The target is the Gene 25-like lysozyme from Eubacteriales.

Target sequence, possibly one domain of the protein: MSLLGSDLSGEVNLRGDFGCITGLANLEAAIKRRLATPKGALFSHPEYGNPAWELIGENIDEVWVGRVCAALQECLEQEPRIRAIKITPYLYEGERLIRFNIAYQVISEQTAANLVWEVPLSGLS

Starting nanobody, numbered sequentially along the chain: QVQLVESGGGLVQVGGSLRLSCVVSGSLFRFRPVGWYRQAPGKRREMVADIDPDDDTNYAGSVKGRFTISRDNAKKTSYLQMNNVKPEDTGVYYCRLGDSDRYWGQGTQVTVSS

Modelled complex:
């Protein structure tokens, strides 16, 4: 039995069938939605979301990088289906971005997974 | 703004050991990969080892098991420990900061004598 659950796709009208998203895909989508939502954007859930969005536009230095890592950690700690969150920033001058590599373990599957959260360097130099 | 200075090169006997250092000036060192490269006379510059911000390492086949790359973010320094050196390890050793060719040190000479 999977603890993750299933979700419905929007394809019912085309074939009369529901497309199901696997429990792992549902979890990844939920994490992506949480990361994409600025903290405070949901009126009824003011603690939901990613506080890192309010840091966009500030000067990029080592303090800023640490604050973004902490914000991303806070956001992902709200997700009970994952653990062992590790956030590693990488500065890519060639691509003109800073990439936060987000590694975590899915508790029910005992598997590792990764996501990225990127900030462009344009306009910050 | 960013400057890299290699040190620790010199003369070493075959089978001996040497530790190279690359001190980086500037900010954001710990978020950039560091690479060590070498160039023998008449040859192209080749990768020796690299280490990324999460401490994952890669080595050229010719040095794997003999050389160890490390980094100390507090000192903004990368080290290349060279053990059991061979004559073919002779060359100028350079460090590179980042994922582009923009930031290189001036190099340190390593000469392995028999």

All structures and binding outcomes here are model predictions, not laboratory measurements.

## Design 1

Q: Would you expect D52G to destabilise the binder–target complex?

A: No, predicted stability stays about the same. D52, in the binder's CDR2, rests against Y90 on a target strand. Glycine makes no lasting contact, so this side chain seems to contribute little. The starting design remains the parent, the best design so far.

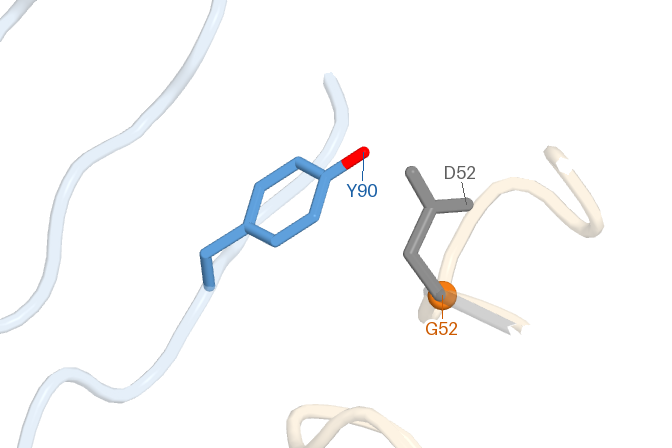
D52G beside target Y90, with the old side chain gray, the new one orange and target residues blue. Here and below, any dashes link polar atoms that lie close in one sampled model; only those that persist from model to model count as bonds in the text.

## Design 2

Q: What's the likely effect of D52V?

A: Likely no real change in binding. Valine only grazes target Y90, and trading a charge for a small hydrophobic group brings no apparent benefit. The parent keeps D52.

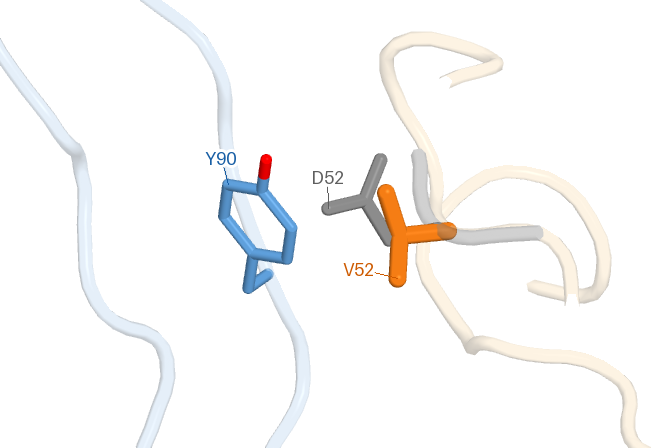
D52V beside target Y90.

## Design 3

Q: What happens to binding with R30L and R32K together?

A: It likely falls sharply, and both CDR1 replacements are dropped. In the parent, R30 brushes target E62, while R32 lies against target L91 and forms a salt bridge with E93. The variant cannot be placed reliably on the target. Lysine keeps the charge but may lack arginine's reach, though R30L could also be responsible.

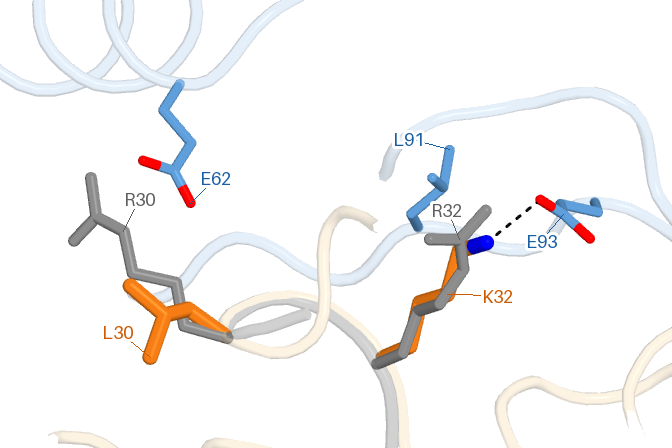
R30L and R32K with target E62, L91 and E93.

## Design 4

Q: Does a variant with L28I and Y103L bind better or worse than the parent?

A: Much worse, by prediction, so neither is kept. L28 in CDR1 nestles against target D61, E62 and L91, with a backbone hydrogen bond to E62. Y103 in CDR3 only skims target E93. No dependable binding arrangement emerges. Isoleucine's branching may fit poorly at 28, but the two effects cannot be separated.

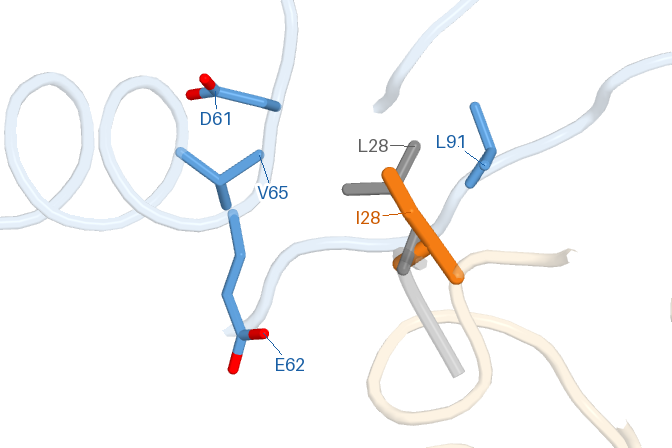
L28I with target D61, E62, V65 and L91.

## Design 5

Q: Would you expect L28K with R32F to destabilise the complex?

A: Yes, it is likely destabilised severely, and the parent stands. The variant's placement is uncertain. Lysine puts a charge where leucine met target L91, and phenylalanine cannot form the salt bridge to target E93. Either change could account for the loss.

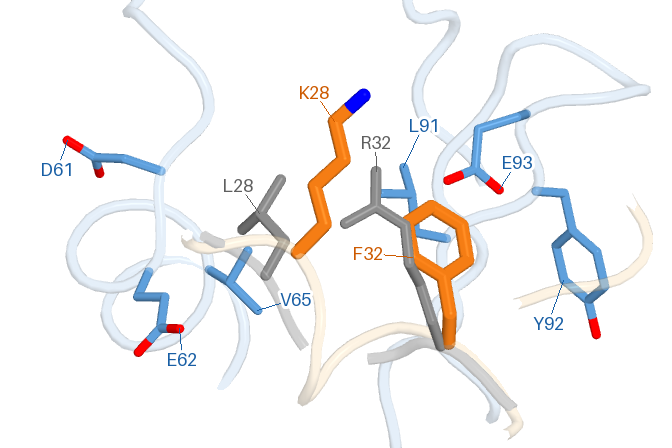
L28K and R32F, laid onto the parent's pose, with target D61, E62, V65, L91, Y92 and E93.

## Design 6

Q: What's the likely effect of S27H with D54G?

A: Likely little change in binding, and neither is adopted. In CDR1, histidine loses serine's faint contact with target E62. In CDR2, D54 touches target T88 and hydrogen-bonds to Y90, whereas glycine merely grazes both. Binder D99 also no longer sits close to the like charge of target E93, which may offset these losses.

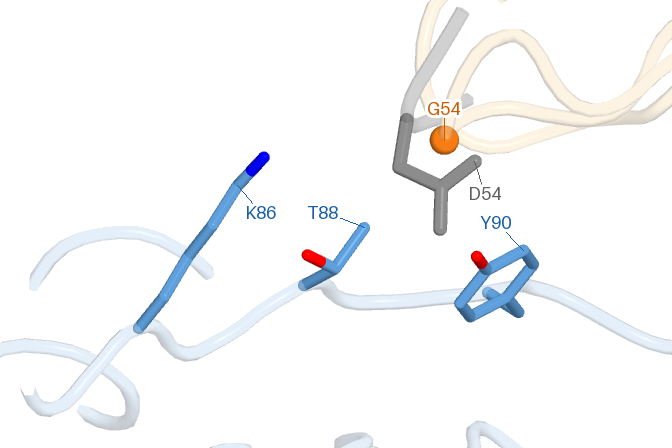
D54G with target K86, T88 and Y90.

## Design 7

Q: What happens to binding in the L28E variant?

A: It likely drops steeply, with no reliable docked structure. Glutamate would lose leucine's hydrophobic fit against target L91 and bring a negative charge beside target D61 and E62. This lone replacement shows that the position is sensitive, and L28 stays.

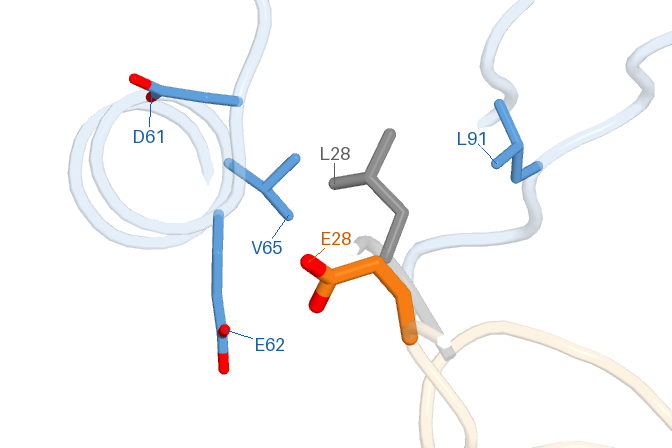
L28E with target D61, E62, V65 and L91.

## Design 8

Q: I'm deciding whether to order the S100T variant. Does it bind better or worse than the parent?

A: Better, according to the prediction. S100 in CDR3 has no lasting target contact, but threonine settles against E93 in a target loop. Its extra methyl group probably adds a little contact surface. This design becomes the parent.

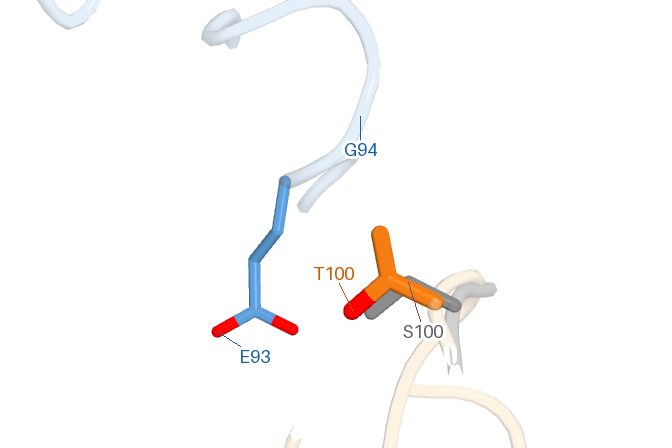
S100T with target E93 and G94.

## Design 9

Q: Would you expect D52W with D54S to destabilise the complex?

A: No, stability likely stays about level. Tryptophan reaches target Y92 as well as Y90. Serine keeps the hydrogen bond to Y90 but gives up aspartate's packing against target T88 and Y90. Gain and loss may cancel, and the parent is unchanged.

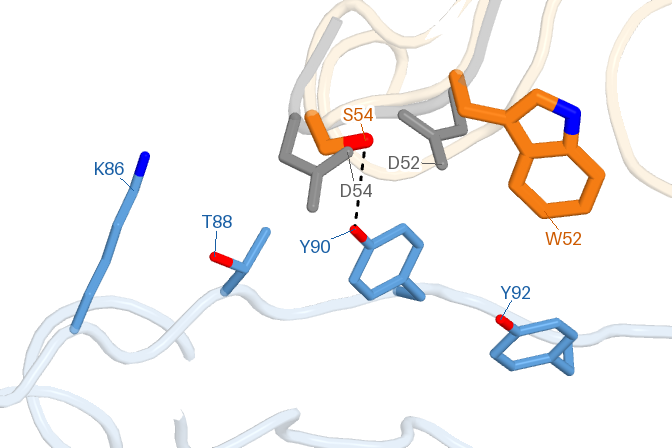
D52W and D54S with target K86, T88, Y90 and Y92.

## Design 10

Q: What's the likely effect of D54F with T100K?

A: Likely a gain in binding. Phenylalanine gives up the hydrogen bond to target Y90 but spreads across T88, Y90 and N101, a strand surface that plausibly suits a flat ring. Lysine touches target G94 as well as E93, and binder P33 now meets target Y90. This design alone cannot divide the credit. Both replacements enter the new parent.

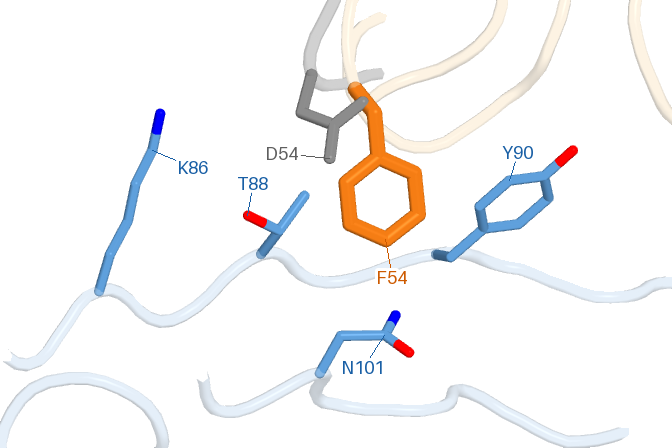
D54F with target K86, T88, Y90 and N101.

## Design 11

Q: What happens to binding with P53L and D99Y?

A: It likely goes far down, and both are discarded. P53 in CDR2 leans on target Y90. D99 in CDR3 lies against target Y92 and hydrogen-bonds to the backbone of E93 and G94. The variant has no trustworthy placement, perhaps because it loses proline's rigidity, aspartate's hydrogen bonds or both.

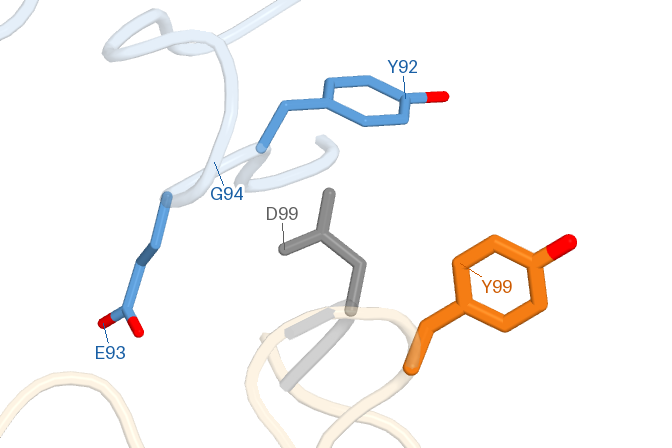
D99Y with target Y92, E93 and G94.

## Design 12

Q: Does the F54D variant bind better or worse than the parent?

A: Predicted binding is far worse. The restored aspartate touches only target T88, giving up Y90 and N101. Binder D99 also loses its hydrogen bond to target G94, and binder K100 its contact with E93. This reversal isolates F54 as important in this parent, probably because its ring steadies the wider interface. F54 stays.

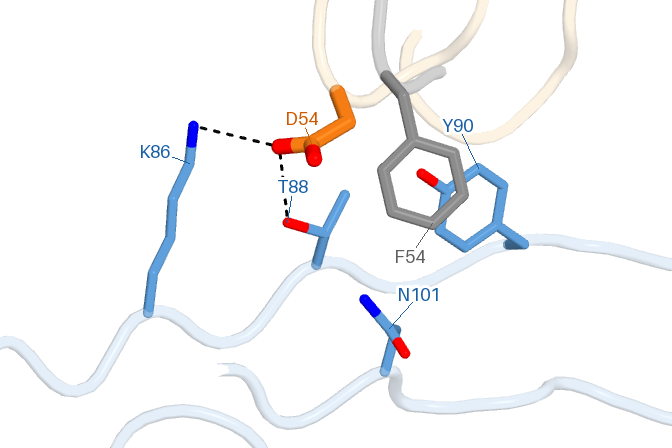
F54D with target K86, T88, Y90 and N101.

## Design 13

Q: Would you expect R30Q with K100T to destabilise the complex?

A: No, the complex is likely stabilised. The parent's R30 forms a salt bridge with target E62, which glutamine only brushes. Threonine keeps the contact with target E93 but loses G94. The contacts do not explain the gain, and neither replacement can be credited alone. Both are carried into the new parent.

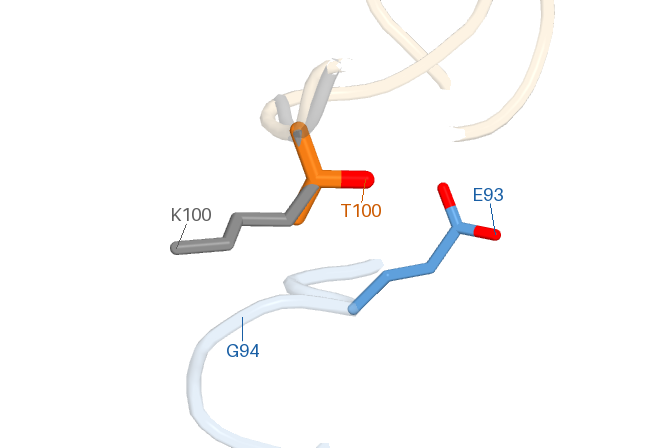
K100T with target E93 and G94.

## Design 14

Q: What's the likely effect of D99L?

A: Likely a large loss in binding, with no well-defined complex. Leucine removes a negative charge near target E93, but its side chain cannot hydrogen-bond to the backbone of E93 and G94. Those bonds apparently outweigh the repulsion, which also fits the result with D99Y. D99 is retained.

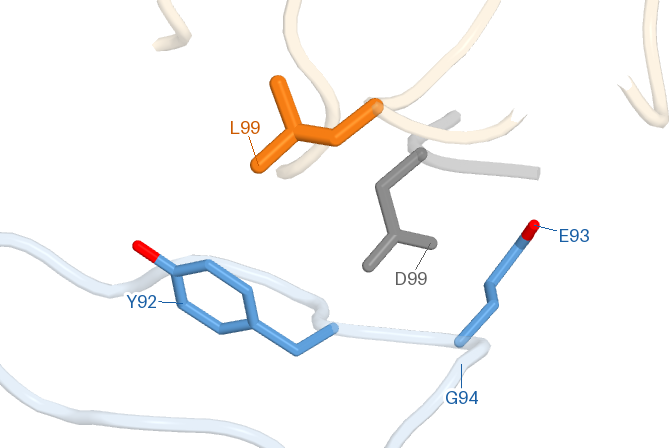
D99L with target Y92, E93 and G94.

## Design 15

Q: What happens to binding with S27E and D52Y?

A: It likely declines heavily, so the parent stands. Glutamate grazes target D61 and E62, where like charges may repel. Tyrosine fails to hold target Y90, binder P33 loses Y90 too, and binder F54 loses target N101. Tryptophan was tolerated at 52 in an earlier pair, so bulk alone is a doubtful explanation.

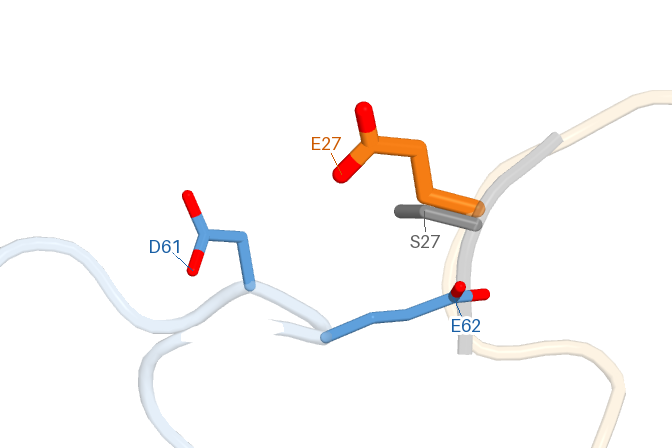
S27E with target D61 and E62.

## Design 16

Q: Does a variant with S27N and T100N bind better or worse than the parent?

A: Neither, as predicted binding is about the same. N27 skims target E62 just as serine does. N100 only brushes target E93 and G94, while binder R32 gains packing against E93, perhaps compensating. Neither replacement is kept.

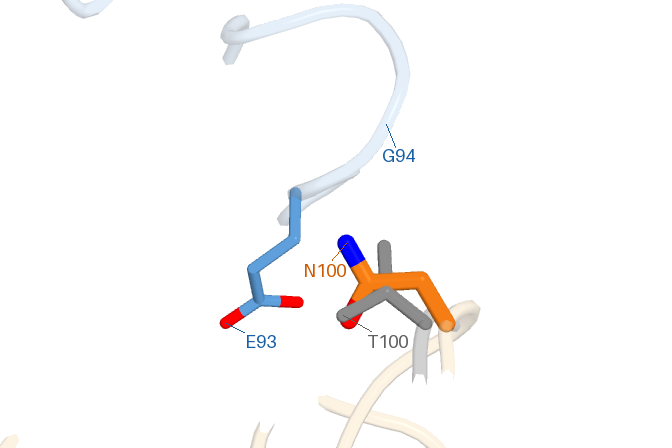
T100N with target E93 and G94.

## Design 17

Q: Would you expect T100R with Y103S to destabilise the complex?

A: Yes, it is likely destabilised. Arginine still contacts target E93 but approaches target R96, a possible source of repulsion. Serine loses tyrosine's light touch on E93. Binder R32 and D99 gain contact with E93, and binder R102 forms a salt bridge to it, yet these apparently do not compensate. Both replacements are dropped.

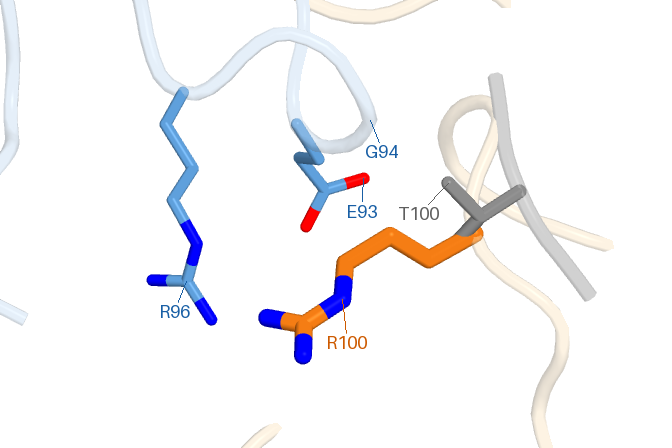
T100R with target E93, G94 and R96.

## What the predictions favor

Design 13 is the best overall. It carries R30Q, D54F and S100T, has a confidently modelled interface, and is predicted to bind far better than the start.

Final sequence: QVQLVESGGGLVQVGGSLRLSCVVSGSLFQFRPVGWYRQAPGKRREMVADIDPFDDTNYAGSVKGRFTISRDNAKKTSYLQMNNVKPEDTGVYYCRLGDTDRYWGQGTQVTVSS

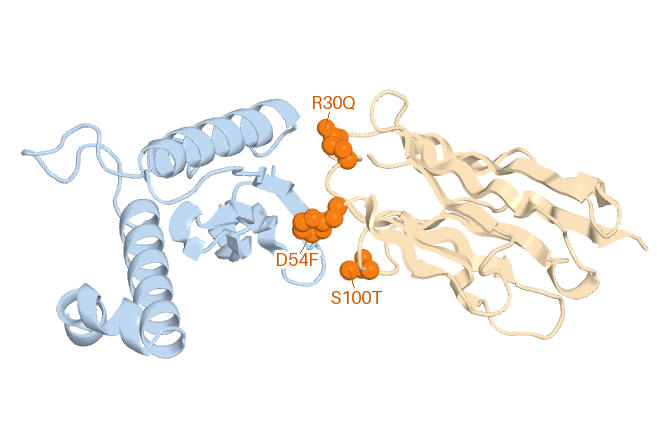
The whole final complex, with the target pale blue, the binder pale orange and side chains that differ from the start as orange spheres.

In CDR1, the predictions favor leucine at 28 against target D61, E62 and L91, and arginine at 32 for the salt bridge to target E93, although R32 was only replaced in pairs. Binder F31, never varied, contacts target V65 and P89 and makes a backbone hydrogen bond with L91. Neutral glutamine serves at 30.

In CDR2, they favor an aromatic ring at 54 across target T88, Y90 and N101, with binder P33 and P53 also meeting Y90. Position 52 tolerates several side chains without a gain. In CDR3, they favor aspartate at 99 to hydrogen-bond with the backbone of target E93 and G94, and a compact threonine at 100 against E93.

The changes to avoid most clearly are glutamate at 28, leucine at 99 and a return to aspartate at 54. Evidence from paired replacements also cautions against a negative charge at 27, arginine at 100 and tyrosine at 99.